Student: The target is an HPt domain-containing protein from Penicillium.

Target sequence: MANEQFESRIKRNFDIVIFSQLLGTDHEENRLNSYLTLYAHISNASQAIDEMKGALCNNDICQLRSLCDDLRHTSKALGMYRISESCEDILIKSTKMDQKNTLRDNEGDAGGLHIDVALAGLEANLASVRATVDTFYAEIWLNSQWDLGD

Starting binder: SKKKEIYRKFADYIVKLASSILSSDLSDSEILSKAYPAMDKFKEVLREAEKEGIDSTELKNALRVLVLAVLEKLKDKKDKKEFKKIAKKYAQ

Modelled complex:
């Protein structure tokens, strides 16, 4: 019924091997542990992105890179490869910006706009992950019909 | 939007409550005294979100997480049975 749609949506957002391993951490009768793990990361990622935007506004490239690298690493560990790839792209762009002082003095020319676009892409990828997680667990729990047993 | 953020904050509250229950050593009475008011408020918040056409999936998942957490931590079989009966009323 929805298995092909779920698999396609999951694969679009997650390394399926890592995602399956996460599901394997759940108690047999529910998906509580995997959901809480993903939920916490999505919340942390959302906060990290807000802080990255603030760092960019303050021209704090060191803070931007530190937040981005941490998010890249933790997202990769959970199989969120598109988020990890977006973070890597930001790190590459910020390296060039750090090496070229004039990029900040030339607002609207190159560096700042490239990072702003990359941050928007990162936000879109996180929104896609959040939607996929919400739908996946809703379908699991709806299909169980809240069979809480007797 | 600003309304969606309000509902996300309530979902966060419910998920945090569930995590708190899972990590604590509360009596069944203490667990239920925390869970039932949150479930009653959830019913109100969910109705408001649906009336406004806002996606309620995150809210519903948060409630499900709370229910599962309570069931895992309740010790008395009688309390589990009563809670399951009440929780089924909130299953959509």

Tutor: Every structure and binding outcome here is predicted from modeled complexes, not measured.

Student: The first mutant swaps alanine 11 to arginine, leucine 68 to isoleucine and alanine 69 to leucine. Leu68 packs against the target's Asn30, Leu32 and Trp141, while Ala11 grazes its Tyr39 and Ala69 its Leu32. Would this make the binder better?

Tutor: Probably not; it looks far worse, with no reliable bound arrangement. Enlarging the alanines may crowd the interface, but the three swaps can't be judged separately.

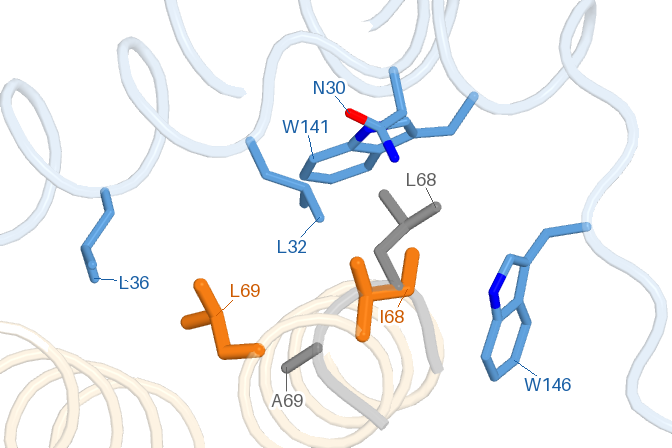
Leucine 68 to isoleucine and alanine 69 to leucine near the target's Asn30, Leu32 and Trp141, with old side chains gray, new ones orange and target residues blue. Dashes in these pictures mark polar contacts in a single prediction; the description keeps to bonds found in a majority of the models.

Student: Next come leucine 22 to valine, asparagine 61 to leucine and arginine 64 to tyrosine. On the target, Leu22 touches Leu32, and Arg64 lies against Trp141, Leu142 and Trp146. Asn61 touches Tyr35, Ala138 and Trp141 and hydrogen-bonds to Asp134's backbone. Does this mutant hold on as well as before?

Tutor: Yes, about as well, by prediction, so the parent sequence stays. Leu61 loses the hydrogen bond but packs against the target's Tyr35, Asp134, Tyr137 and Trp141. Tyr64 keeps both tryptophans, and Val22 only skims the surface. Hydrophobic packing may offset the losses.

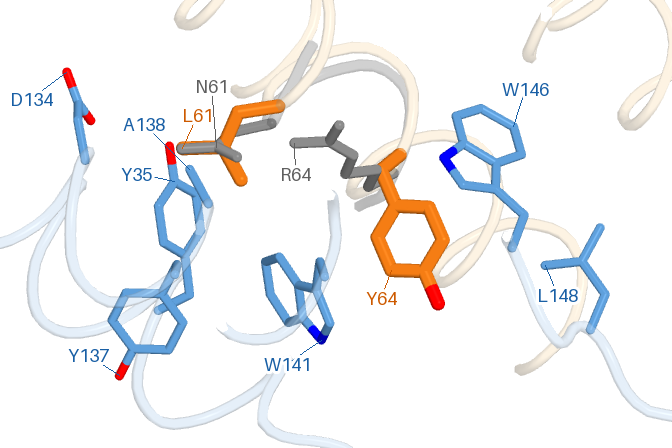
Asparagine 61 to leucine and arginine 64 to tyrosine, with the target's Tyr35, Asp134, Trp141 and Trp146.

Student: Val15, on the binder's first helix, rests on the target's Tyr39. What does valine 15 to isoleucine do to binding?

Tutor: Nothing notable; predicted binding holds steady, and valine stays. Ile15 rests on the same ring, so its extra carbon seems to add little.

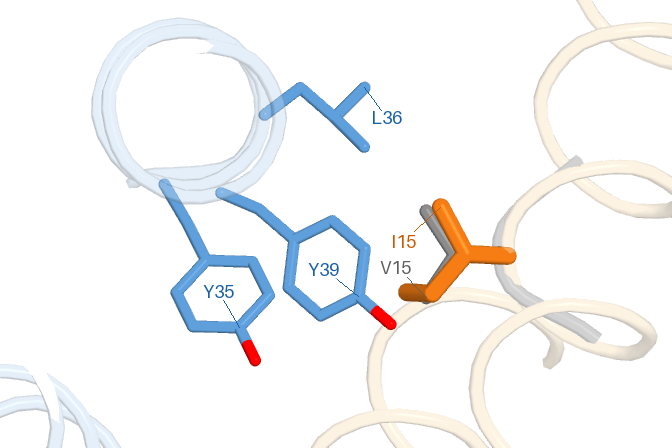
Valine 15 to isoleucine, beside the target's Tyr35, Leu36 and Tyr39.

Student: On the third helix, Thr57 touches the target's Asp134, and Glu58 puts a like charge near it. Would threonine 57 to valine, glutamate 58 to lysine and asparagine 61 to phenylalanine make the binder better?

Tutor: Probably not; it looks far worse, and no convincing complex emerges. Lysine might suit Asp134, but the target's positive Arg130 is also nearby, and phenylalanine may be too bulky for Asn61's place. Any of the swaps could be responsible.

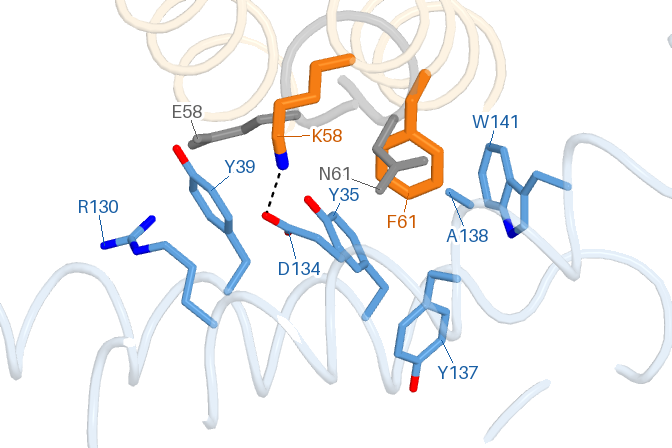
Asparagine 61 to phenylalanine and glutamate 58 to lysine, with the target's Tyr35, Arg130, Asp134 and Trp141.

Student: Take asparagine 61 to alanine alone, at that spot between the target's Tyr35, Asp134 and Trp141. Does it still hold on as well?

Tutor: No, it is predicted to hold far less well, without a dependable binding position. Alanine gives up both the side-chain hydrogen bond and most of the packing. Since leucine is tolerated alongside other swaps, filling this space may matter more than the bond itself.

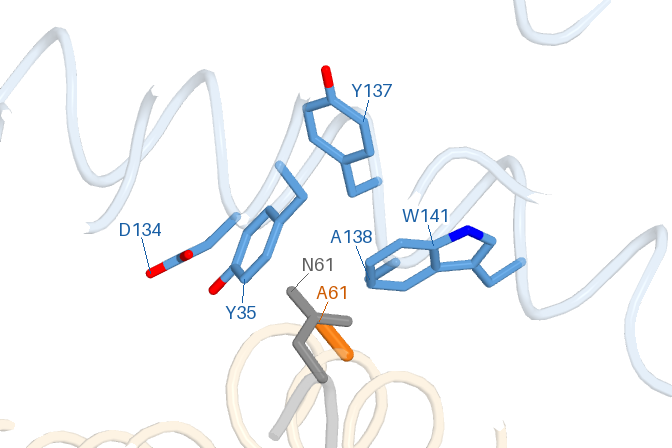
Asparagine 61 to alanine, with the target's Tyr35, Asp134, Ala138 and Trp141.

Student: What does asparagine 61 to alanine do together with threonine 57 to leucine and alanine 69 to phenylalanine? Thr57 meets the target's Asp134, and Ala69 brushes its Leu32.

Tutor: It greatly weakens predicted binding, again leaving no trustworthy complex. Ala61 alone could account for that, and the larger side chains don't rescue it.

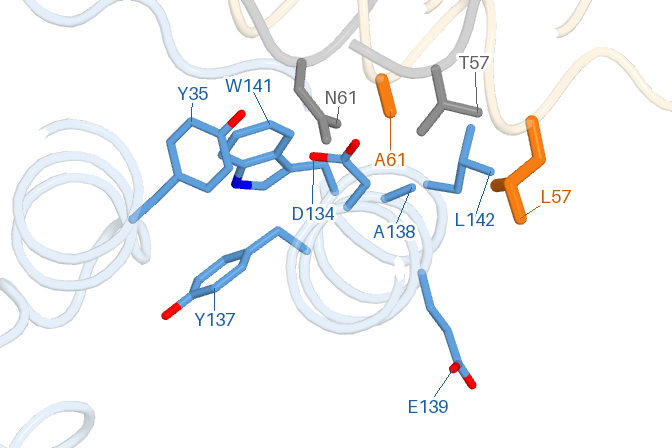
Asparagine 61 to alanine and threonine 57 to leucine, near the target's Tyr35, Asp134 and Trp141.

Student: Val65 sits among the target's Leu32, Tyr35, Leu36 and Trp141. Would valine 65 to serine make the binder better?

Tutor: Probably, yes, and this mutant becomes the parent sequence. Ser65 touches only Tyr35, but the binder's Val15 now reaches that residue too, Ala62 makes a backbone hydrogen bond to it, and Asn61 gains the target's Tyr137. Although the patch is hydrophobic, a smaller side chain may let the surrounding helices settle more snugly.

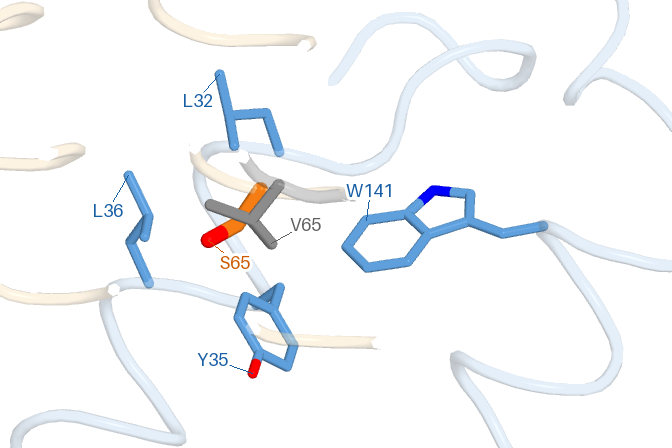
Valine 65 to serine, among the target's Leu32, Tyr35, Leu36 and Trp141.

Student: With Ala62 making that bond to the target's Tyr35, does the alanine 62 to leucine mutant hold on as well?

Tutor: No, its predicted hold is far weaker. Leu62 packs against the target's Tyr35 and Tyr39, but the bond disappears, as does the backbone hydrogen bond between the binder's Asp12 and Tyr39. Val15 and Asn61 lose their new contacts too. Leucine may be long enough to wedge the surfaces apart.

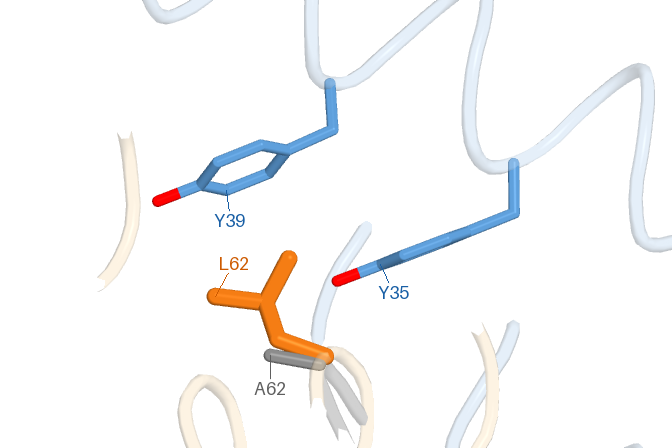
Alanine 62 to leucine, beside the target's Tyr35 and Tyr39.

Student: What do arginine 64 to lysine, serine 65 to threonine and lysine 88 to threonine do to binding? On the target, Arg64 covers Trp141, Leu142 and Trp146, Ser65 touches Tyr35, and Lys88 touches Leu148.

Tutor: They weaken it greatly in the prediction. Lys64 hydrogen-bonds to the target's Asn143 but leaves Trp141, Thr65 adds Leu36, and Thr88 hardly reaches Leu148. Lysine lacks arginine's flat end for lying against rings, and threonine restores a valine-like branch at 65. Either could contribute, as could the shorter residue at 88.

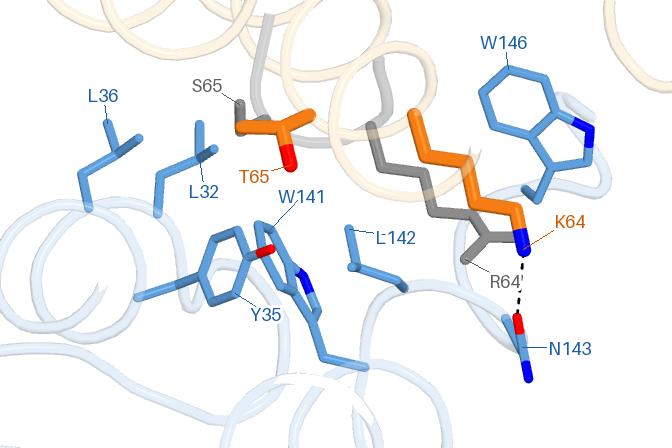
Arginine 64 to lysine and serine 65 to threonine, with the target's Tyr35, Trp141, Asn143 and Trp146.

Student: Ala91, on the binder's fourth helix, touches the target's Trp146. Would alanine 91 to leucine make the binder better?

Tutor: Probably not; it looks unchanged, so alanine stays. Leu91 packs on the target's Leu148 instead, and the binder's Val67 loses Trp146. This looks like an even trade of hydrophobic contacts along a target loop.

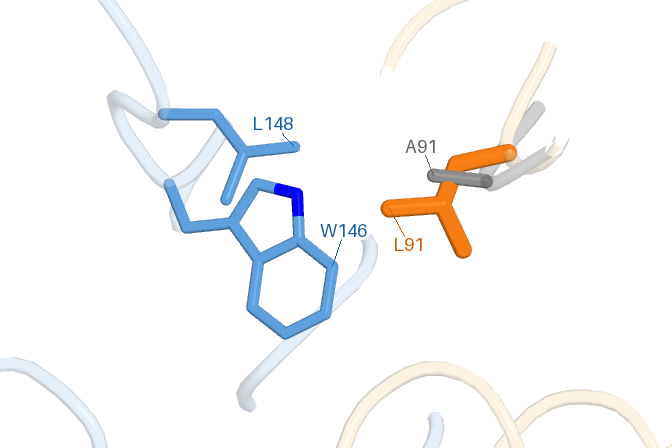
Alanine 91 to leucine, with the target's Trp146 and Leu148.

Student: Lys84 packs against the target's Leu148 and hydrogen-bonds to its backbone. Does the lysine 84 to tyrosine mutant hold on as well?

Tutor: Yes, just as well in the model, though it isn't carried forward. Tyr84 hydrogen-bonds to the backbone of the target's Trp146 and Asp147 and packs on Trp146 and Leu148, while the binder's Lys88 loses Leu148. The loop seems to accept different partners without rewarding them.

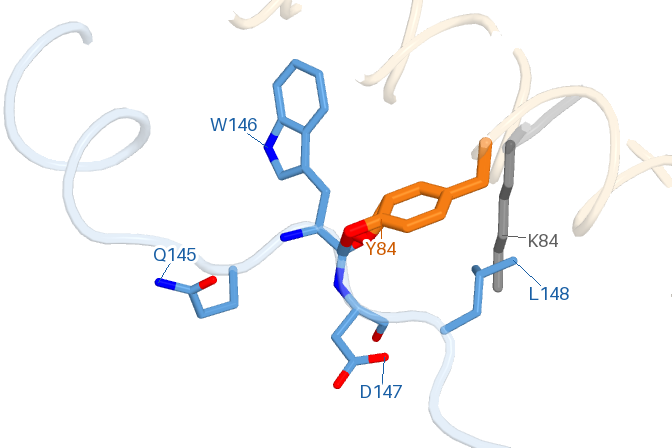
Lysine 84 to tyrosine, with the target's Trp146, Asp147 and Leu148.

Student: What do lysine 16 to serine, phenylalanine 42 to threonine and alanine 62 to valine do to binding? Lys16 and Phe42 make no consistent target contact, while Ala62 has its backbone bond to the target's Tyr35.

Tutor: They strengthen predicted binding, giving a new parent sequence. Val62 packs on the target's Tyr39, although the bond to Tyr35 goes, along with a hydrogen bond from the binder's Glu58 to Tyr39. Valine may fit where the longer leucine crowds. Ser16 and Thr42 still make no lasting contact but could alter the binder's own packing, so no single swap gets the credit.

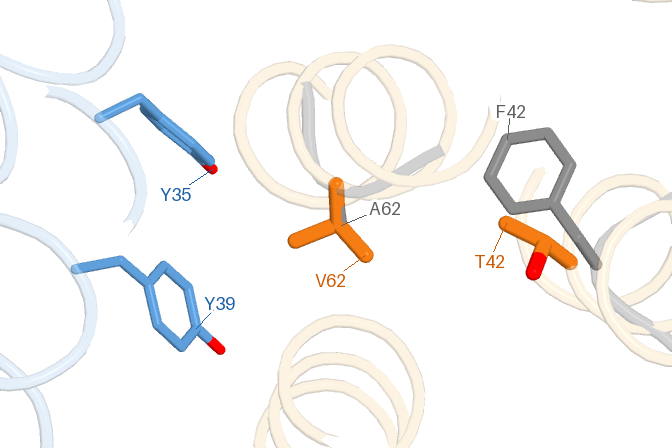
Alanine 62 to valine and phenylalanine 42 to threonine, with the target's Tyr35 and Tyr39.

Student: Arg8 packs against the target's Arg130, despite their like charges. Would arginine 8 to asparagine make the binder better?

Tutor: Probably not; it looks worse. Asn8 only brushes the target's Tyr39 and Arg130, and the binder's Arg64 loses Leu142. Arginines can stack face to face, and that packing may outweigh the repulsion.

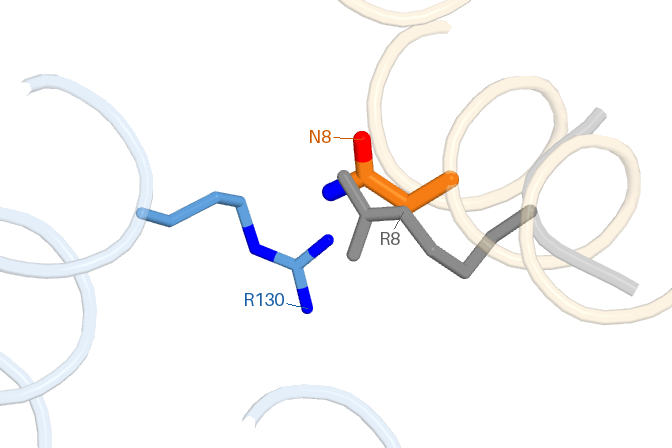
Arginine 8 to asparagine, beside the target's Arg130.

Student: Consider valine 15 to lysine, arginine 64 to asparagine and serine 65 to asparagine. The old residues touch the target's Tyr39, its tryptophan patch and its Tyr35, respectively. Does this mutant hold on as well?

Tutor: No, far less well by prediction, with no credible docked position. Burying a charge at 15, shortening 64 or enlarging 65 could each be costly.

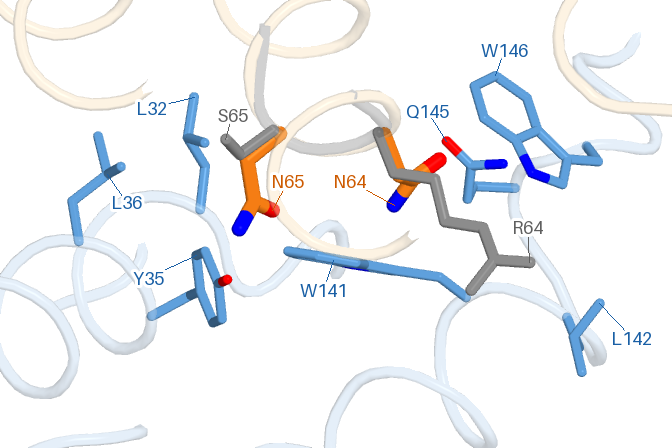
Arginine 64 to asparagine and serine 65 to asparagine, overlaid on the parent's pose near the target's Tyr35, Trp141 and Trp146.

Student: What do arginine 8 to phenylalanine, asparagine 61 to glutamate and arginine 64 to glutamate do to binding? On the target, Arg8 meets Arg130, Arg64 lies on the tryptophans, and Asn61 now bonds to the backbone of Asp134 and Ala138.

Tutor: They sharply weaken predicted binding, and no reliable complex forms. Glutamate can't normally donate hydrogen bonds as asparagine does, and it would put negative charge near the target's Asp134. That is plausible, but the swaps aren't separated.

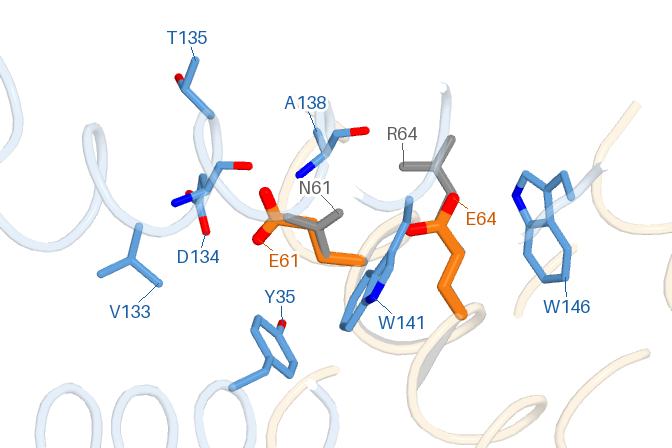
Asparagine 61 to glutamate and arginine 64 to glutamate, overlaid on the parent's pose near the target's Asp134, Trp141 and Trp146.

Student: Which design comes out best?

Tutor: The one carrying valine 65 to serine, lysine 16 to serine, phenylalanine 42 to threonine and alanine 62 to valine. It is predicted to bind better than the starting design, with a confidently modeled interface.

Final binder: SKKKEIYRKFADYIVSLASSILSSDLSDSEILSKAYPAMDKTKEVLREAEKEGIDSTELKNVLRSLVLAVLEKLKDKKDKKEFKKIAKKYAQ

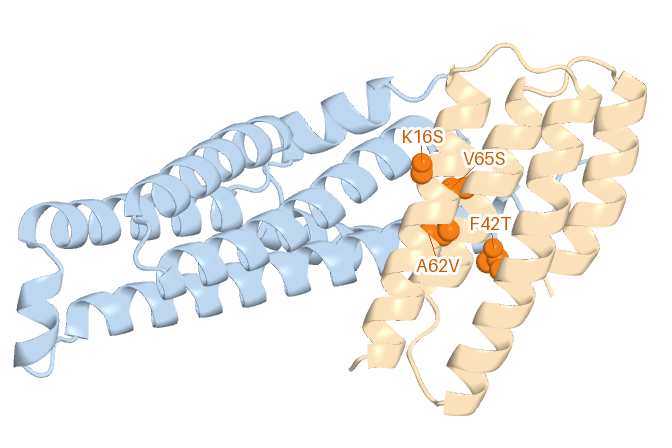
The whole final complex, with the target pale blue, the binder pale orange and the side chains that differ from the start as orange spheres.

Student: So what does this target want from a binder?

Tutor: The predictions favor a close fit of the binder's third helix against the target's Tyr35, Tyr39, Trp141 and Trp146. On that helix, they favor a medium-sized residue at 61, such as the hydrogen-bonding asparagine, and a small serine at 65. Valine or alanine suits 62, and a long, flat-ended arginine suits 64, with tyrosine tolerated in one combination. Leu68 also covers the target's Leu32 and Trp141.

On the binder's first helix, they favor valine or isoleucine at 15 and arginine at 8, with Asp12 hydrogen-bonding to the target's Tyr39. Larger side chains at binder positions 84 and 91 bring no predicted gain. The clearest things to avoid are alanine at 61, leucine at 62 and asparagine at 8. New charges at 15 or 61 and bulk at 69 are also suspect, though they appear only alongside other swaps.